The target is a CARD domain-containing protein from the fish genus Sinocyclocheilus. Its modelled binding site is mostly helical.

Target sequence: LKMAEIIVKNKLNLIKWLSSDHVILLQHVQVNQLIPTAQYRELMDMTGKDRVVIKLLDIILGKGENVCRDFLDLLKNDDVNELYPELRGWIKTVDTKDNALCTLIERPKLYSFIPYRHVKNRLKVHLVKLWLIFS

Starting antibody Fv: VH: QVQLQESGPGLVKPSETLSLTCSVSGGPIDDVAYTWIRQPPGKGLEWVGYIDDDGDTSYNPSLKSRITISVAPSKNHFSLELTSMTAADTAVYYCARSSKQFRRRFKYWGQGTLVTVSS VL: DIVMTQSPVSLPVTPGEPASISCNSSQSLVNSKGKNQLDWYLQKPGQSPKLMIYLVVIQNFGVPDRFSGSGSGTDFTLKISRVEAEDVGVYYCMQGLQEPPTFGPGTRVDIK

Here is the predicted structure of the unmutated complex.
Amino acid sequence: LKMAEIIVKNKLNLIKWLSSDHVILLQHVQVNQLIPTAQYRELMDMTGKDRVVIKLLDIILGKGENVCRDFLDLLKNDDVNELYPELRGWIKTVDTKDNALCTLIERPKLYSFIPYRHVKNRLKVHLVKLWLIFS
Amino acid sequence: QVQLQESGPGLVKPSETLSLTCSVSGGPIDDVAYTWIRQPPGKGLEWVGYIDDDGDTSYNPSLKSRITISVAPSKNHFSLELTSMTAADTAVYYCARSSKQFRRRFKYWGQGTLVTVSS
Amino acid sequence: DIVMTQSPVSLPVTPGEPASISCNSSQSLVNSKGKNQLDWYLQKPGQSPKLMIYLVVIQNFGVPDRFSGSGSGTDFTLKISRVEAEDVGVYYCMQGLQEPPTFGPGTRVDIK
């Protein structure tokens, strides 16, 4: 599932959710270097909360899959999502881990006691190998 | 919209136990941490300890044996008990709220309540 | 415990003039993700402390652009480009890298 598709499918919701507190979001975007300083300054100088969020999302979408993933990961940060209740609930359901199955295969886990928030993708590939290791 | 309010006695006798409650309204009830911070009159701020929504705690080592912090099952208030009070414990006591992920970043504070230890 | 120091202890400023407050930690505040765990709080007279800046540089909700932070490692600075009457109070830096989190002793900013 492409990160850009997640953003596009939810774009109207993201505009609604992010418009009220966009200044804090932009600071996190800048600090994490998701966009160049010049674009950050351009966004900070714009009027219209919705227009700012729309342009930010369009810039992120234009920068490719890794920046889209980094943006979605940024939205998982509690400093970013805490003032956006609907975003906070939604972003927890978004899987941004592109290589989770490969990680599970290369790092066998002892099971039973480990909570599974990372487990979503572990069962899709090479389950037989992982089964023999998890004892 | 998150609001915190401390309540409890303003005067405590030496050697007695302080019991304070912080009422919490607004904001999510999960993935949160609640902290007690105190400030002796005219002095700086001292972290007392925290509890998160799962009941996990951590206490300032300088006070650890005297502290109990708990959260109500409803998660709409949490409390501090501090035993064996002395004059050195006279302070304004604040409750504060953070996300669980950043439990040492205090974005929301109560108004504070002065506790005086007097014989 | 990480010891935090601040200078100056007291800073009288004429309205409209800049102010600069230094904070030093006894050890680096950089965490495993490369982020400096240094926050600034303001306690206005008669009020509880309020978070002003976190992660050295990020202004919290409602904080005016005239407040900015800088620094890394063990040395940090809070600047107010043009002090206003509402800015009076005691400014505390705080390290959030480890427990117990510790505050600096405070810098009192007054308007003359």

Numbering is sequential along each chain and follows no antibody scheme. In the starting model, the light chain faces target D21, Q27, H28 and V31, while the heavy chain meets target N77, the acidic D78, D79 and E82, and the basic R88 and K92.

All structures and effects here are computational, with each outcome decided by prediction and none by assay. Each round alters the parent sequence, meaning the best design up to that point.

## Round 1

The likely effect of light-chain I58H and F61R is that binding, as modelled, gets much weaker. In the parent sequence, these CDR-L2 residues both touch the target: I58 lies against target Q27, H28 and V31, and F61 against target D21. The variant cannot be placed reliably, so lost hydrophobic packing is only an inferred cause.

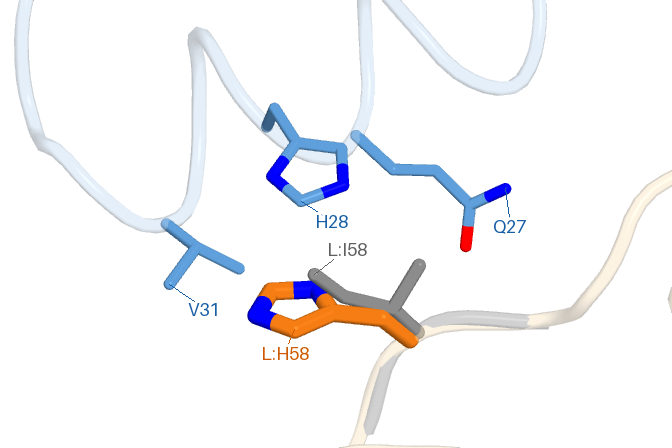
Light-chain I58H overlaid on the parent pose, with the old side chain gray, the new one orange and target Q27, H28 and V31 blue. Each close-up shows one of several predicted models, with close polar atoms joined by dashes; some don't hold up in repeat predictions, and the text doesn't count them.

## Round 2

If light-chain Y54G and I58L were made, binding would be expected to be severely compromised. Light-chain Y54, a framework residue, hydrogen-bonds to target H28 and rests against H28 and D79. Glycine removes that side chain, while leucine reshapes the nearby hydrophobic contact. No dependable pose emerges, and either change could be responsible.

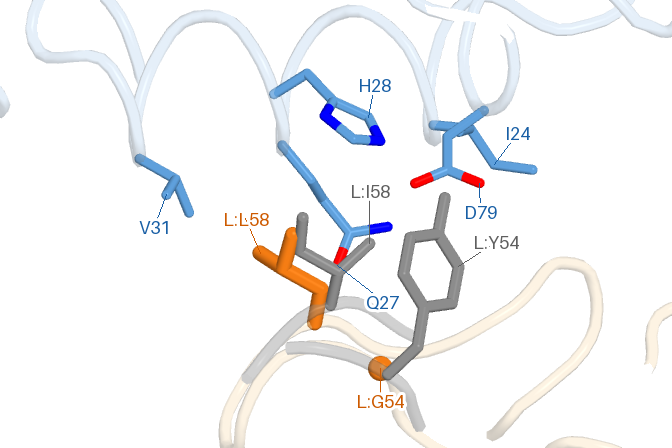
Light-chain Y54G and I58L overlaid on the parent pose, near target Q27, H28, V31 and D79.

## Round 3

Against the parent sequence, heavy-chain Y108E with light-chain Y54N is predicted to give a far poorer binder. The pose is uncertain. Asparagine is probably too short to span target H28 and D79 as tyrosine does, and the new glutamate may repel target E82, which heavy-chain Y108 only grazes.

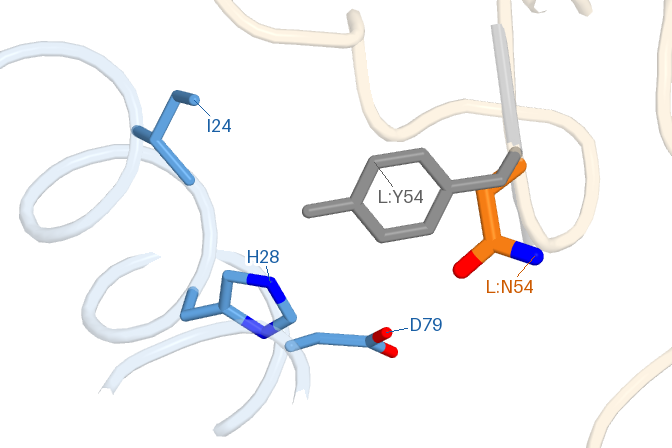
Light-chain Y54N overlaid on the parent pose, near target I24, H28 and D79.

## Round 4

With heavy-chain I29T, D56N and F102N and light-chain K35I, predicted binding improves. In CDR-H3, heavy-chain F102 lies against target N77, D78 and D79, a polar surface that its ring cannot satisfy. Asparagine hydrogen-bonds to N77 and D79 and still packs against D79. In CDR-L1, light-chain I35 settles onto target V31 and N32, which lysine only brushed.

Heavy-chain positions 29 and 56 make no consistent contact before or after. Elsewhere, light-chain Y54 loses its packing with target D79, as does light-chain F61 with target D21. No single change can take the credit, and all four enter the parent sequence.

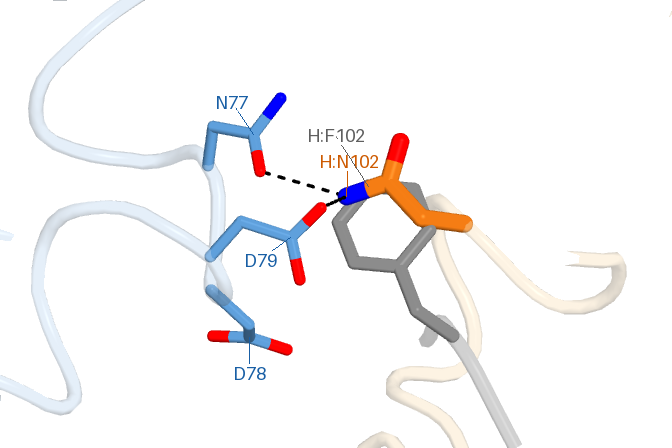
Heavy-chain F102N beside target N77, D78 and D79.

## Round 5

The heavy-chain K107R change is predicted to help binding. Lysine at this CDR-H3 position forms salt bridges with target D79 and E82, whereas arginine pairs with D79 alone. The pose shifts, and light-chain Y54 again packs against target D79. The broad guanidinium group may allow a better fit around that aspartate, outweighing the lost bridge. The change is carried forward.

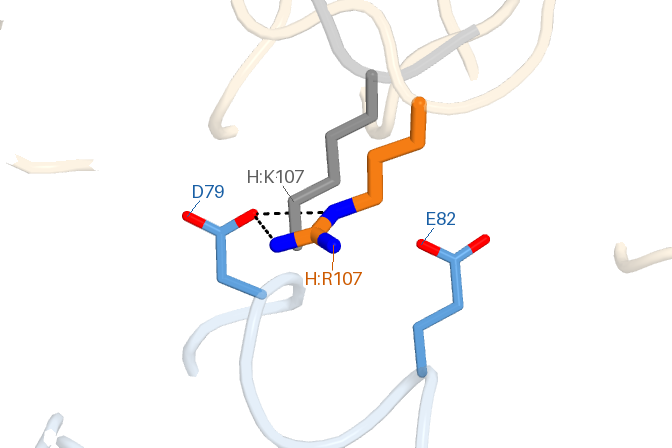
Heavy-chain K107R beside target D79 and E82.

## Round 6

The predicted effect of light-chain Y54R is that binding gets much weaker. Made alone, this change leaves no reliable pose. Although arginine could in principle pair with target D79, the position appears to need tyrosine's rigid ring and its hydrogen bond to target H28, consistent with the glycine and asparagine variants.

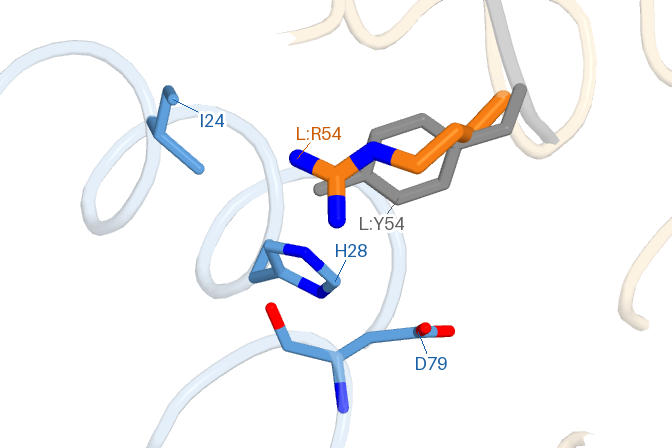
Light-chain Y54R overlaid on the parent pose, near target I24, H28 and D79.

## Round 7

If heavy-chain R107K and light-chain I35F, V57Q and I58Q were made, binding would be expected to suffer greatly. The heavy-chain change undoes the previous gain. Light-chain I35 and I58 both press on target V31, while light-chain V57 skims target Q27 and V31. A bulky ring and two polar amides may suit this surface poorly, but no dependable pose confirms that.

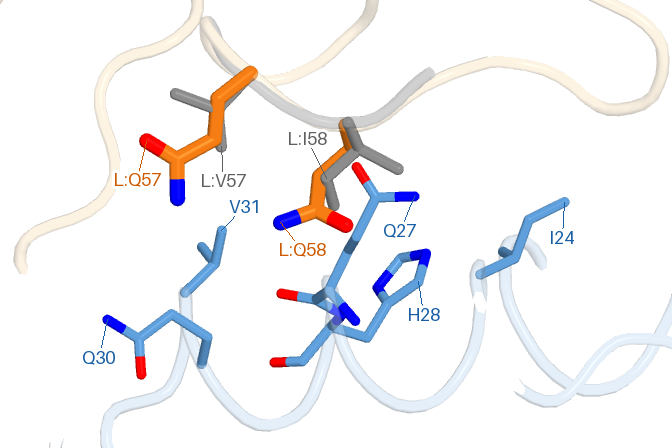
Light-chain V57Q and I58Q overlaid on the parent pose, near target Q27, H28 and V31.

## Round 8

Against the parent sequence, heavy-chain S99Q is predicted to leave a far poorer binder. This CDR-H3 serine sits against target D78. Glutamine keeps that contact and adds a hydrogen bond to target E82, but the pose shifts and heavy-chain Q101 loses its hydrogen bond to the target D78 backbone. The longer side chain may gain its bond by displacing the loop.

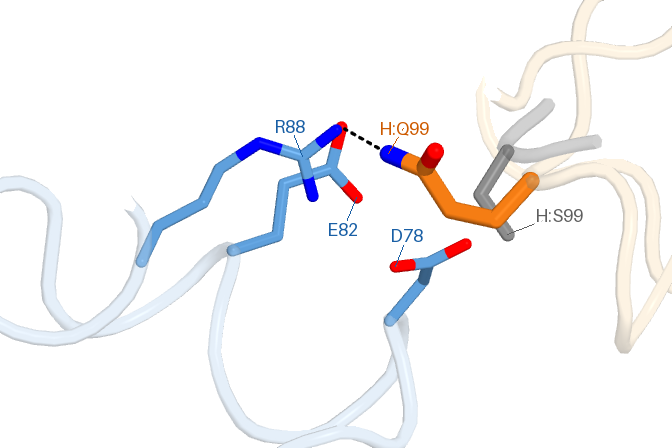
Heavy-chain S99Q beside target D78, E82 and R88.

## Round 9

With heavy-chain S99N and light-chain Q59T, predicted binding roughly holds. Asparagine stays against target D78 and hydrogen-bonds to D79, while threonine keeps the backbone hydrogen bond to target Q27 and adds a side-chain bond. As the pose shifts, heavy-chain Q101 gains packing with target D78 and light-chain Y54 loses it with target D79. Gains and losses seem to cancel, and neither change is kept.

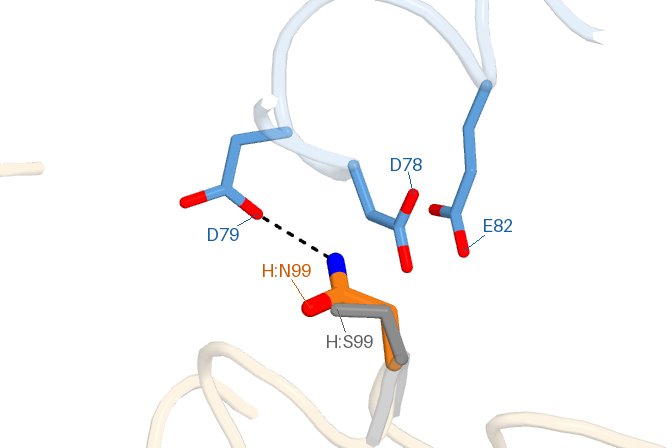
Heavy-chain S99N beside target D78, D79 and E82.

## Round 10

Together, heavy-chain D31V and R97V and light-chain I58L and N60A are predicted to hurt binding badly. The valines remove the charges behind salt bridges from heavy-chain D31 to target K92 and from heavy-chain R97 to target E82. Leucine may disturb the packing of light-chain I58, whereas light-chain N60 only grazes target I24. The pose is uncertain, and the contributions cannot be separated.

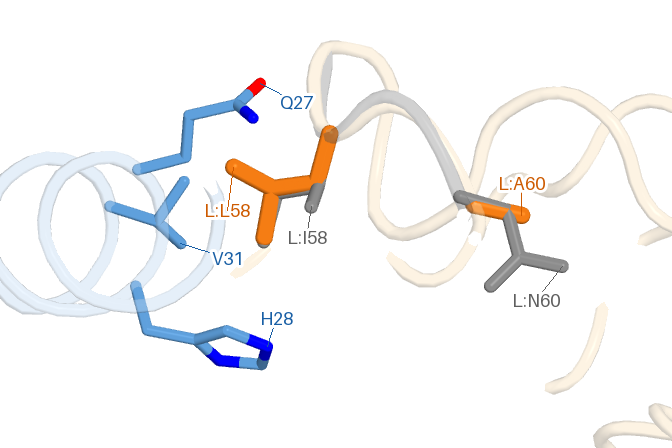
Light-chain I58L and N60A overlaid on the parent pose, near target Q27, H28 and V31.

## Round 11

With heavy-chain R97H, R107T and Y108D and light-chain I58P, the predicted effect is that binding gets far weaker. The heavy chain gives up the arginines paired with target E82 and D79 and gains a negative charge near them. Proline may also distort CDR-L2 where it meets target Q27, H28 and V31. Both explanations are inferences, since the variant has no trustworthy placement.

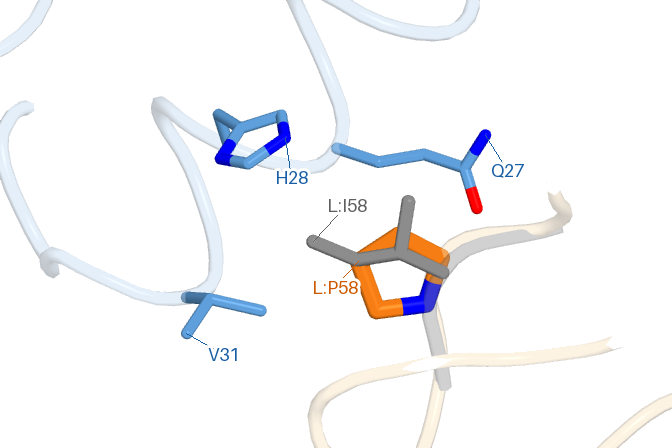
Light-chain I58P overlaid on the parent pose, near target Q27, H28 and V31.

## Round 12

If heavy-chain N102K and light-chain I58Q were made, binding would be expected to be heavily compromised. Lysine complements the acidic patch in charge but may not reproduce asparagine's hydrogen bonds to target N77 and D79. Glutamine makes the contact with target V31 more polar. Either could explain why no reliable pose is found.

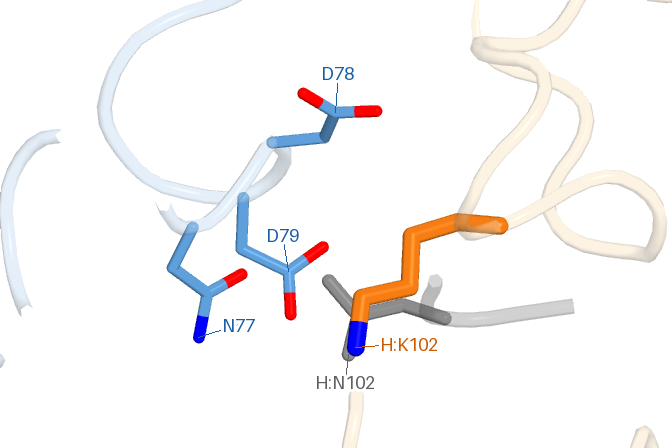
Heavy-chain N102K beside target N77, D78 and D79.

## Round 13

Against the parent sequence, heavy-chain Q101N with light-chain I58T is predicted to give a much poorer binder. Both side chains shrink, and the pose becomes uncertain. Asparagine may fall short of the target D78 backbone, while threonine keeps isoleucine's branching but offers less nonpolar surface to target Q27, H28 and V31.

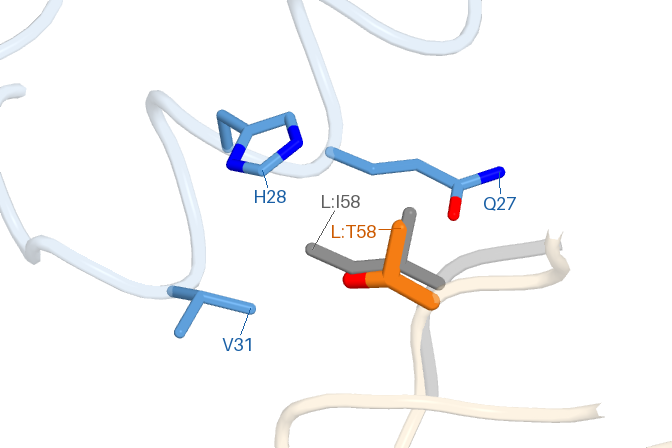
Light-chain I58T beside target Q27, H28 and V31.

## Round 14

With heavy-chain D30S, N102L and R107K and light-chain Q59H, predicted binding worsens sharply. The antibody adopts a different pose. Serine loses the salt bridge that heavy-chain D30 now makes with target K92 and merely brushes target R88. Leucine lies against target D78 and D79 without asparagine's hydrogen bonds. Lysine again bridges target D79 and E82, and histidine keeps the backbone bond to target Q27. The lost polar contacts and the reversal of K107R plausibly share the cost.

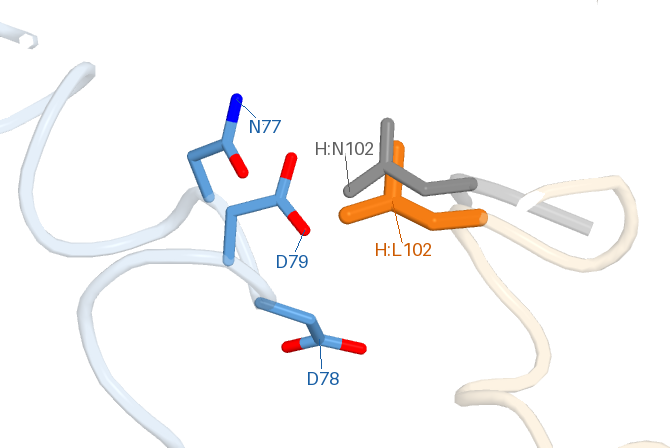
Heavy-chain N102L beside target N77, D78 and D79.

## Round 15

The light-chain V30L change is predicted to be about neutral for binding. The pose shifts, but neither valine nor leucine at this CDR-L1 position touches the target consistently. The parent sequence stays as it is.

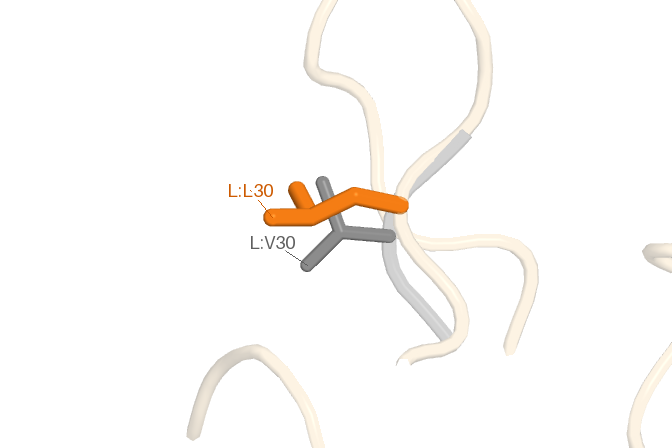
Light-chain V30L, with no target residue close enough to draw.

## Round 16

The expected effect of light-chain V30L with V56A is that binding gets stronger. Since V30L alone is about neutral, the gain points to V56A in CDR-L2, at least alongside the leucine. The pose shifts, but neither position makes lasting contact with the target before or after, so contacts do not explain the result. Both changes are carried forward.

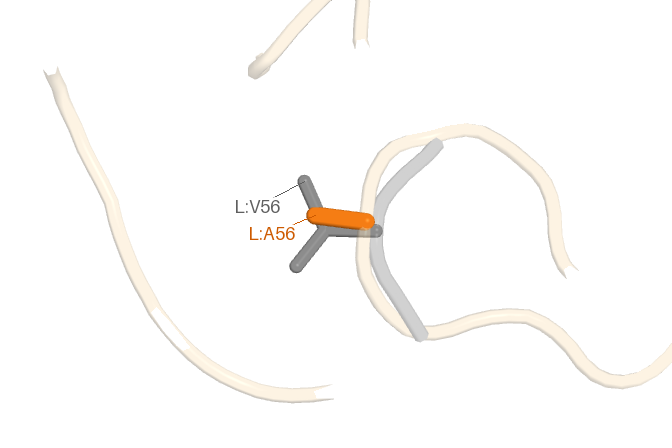
Light-chain V56A, with no target residue close enough to draw.

## Round 17

If heavy-chain Q101Y and light-chain I35P were made, binding would be expected to weaken greatly. Tyrosine trades the hydrogen bond to the target D78 backbone for packing against D78 and R88. Proline gives up target V31 and only skims D79.

In the shifted pose, heavy-chain D31, S99 and N102 lose their contacts with target K92, D78 and N77, respectively. Heavy-chain N102 gains a hydrogen bond to target E82, and light-chain L55 and V57 come to rest on target D79 and V31, but these apparently fail to compensate.

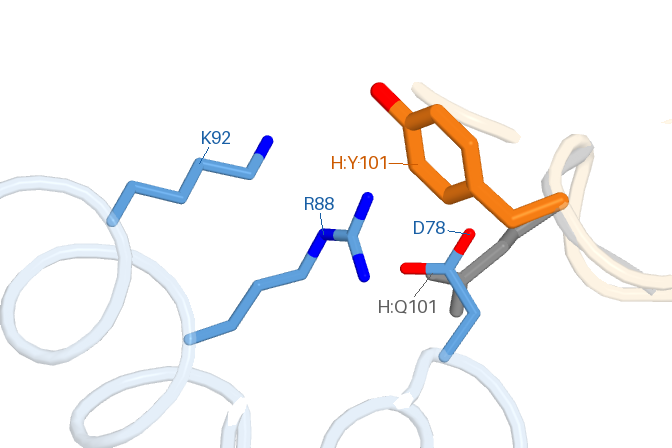
Heavy-chain Q101Y, with the parent overlaid on the new pose, near target D78, R88 and K92.

## What the predictions favor

The best design is that of round 16, which is predicted to bind far better than the start. It carries heavy-chain I29T, D56N, F102N and K107R and light-chain V30L, K35I and V56A.

Final sequence: VH: QVQLQESGPGLVKPSETLSLTCSVSGGPTDDVAYTWIRQPPGKGLEWVGYIDDDGNTSYNPSLKSRITISVAPSKNHFSLELTSMTAADTAVYYCARSSKQNRRRFRYWGQGTLVTVSS VL: DIVMTQSPVSLPVTPGEPASISCNSSQSLLNSKGINQLDWYLQKPGQSPKLMIYLAVIQNFGVPDRFSGSGSGTDFTLKISRVEAEDVGVYYCMQGLQEPPTFGPGTRVDIK

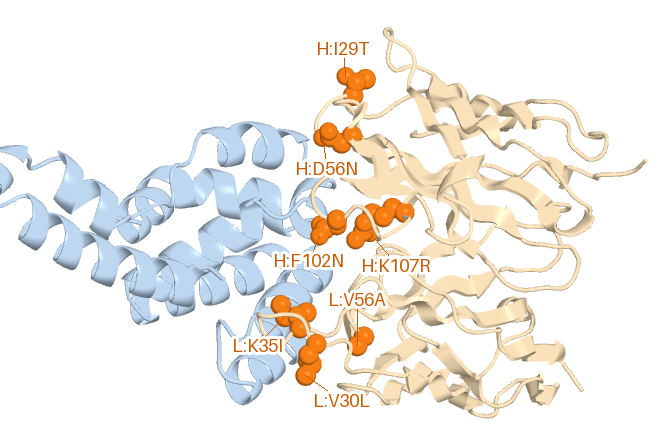
The final complex, with the target pale blue, the binder pale orange and side chains that differ from the start as orange spheres.

Around target N77, D78 and D79, the predictions favor positive charges and hydrogen-bonding groups of suitable length. Heavy-chain R105 and R107 pair with target D79, and arginine is preferred to lysine at 107. The amide of heavy-chain N102 bonds to target N77 and D79, and that of heavy-chain Q101 to the target D78 backbone. Heavy-chain position 99 favors a compact residue: serine fits, asparagine is tolerated alongside light-chain Q59T, and glutamine is costly. The acidic heavy-chain D30 and D31 complement target K92.

On the light chain, the predictions favor Y54 against target H28 and D79, and the branched, hydrophobic I35 and I58 against target V31. The light-chain Q59 backbone bonds to target Q27, and light-chain F61 again rests on target D21. Away from direct contact, a small alanine is favored at light-chain position 56, together with L30.

The predictions argue against replacing light-chain Y54, stripping the charges that face target D79, E82 and K92, or trading the CDR-H3 amides for bulkier packing groups. Every variant lacking light-chain I58 also fares far worse, so that isoleucine is best retained, although it is never changed alone.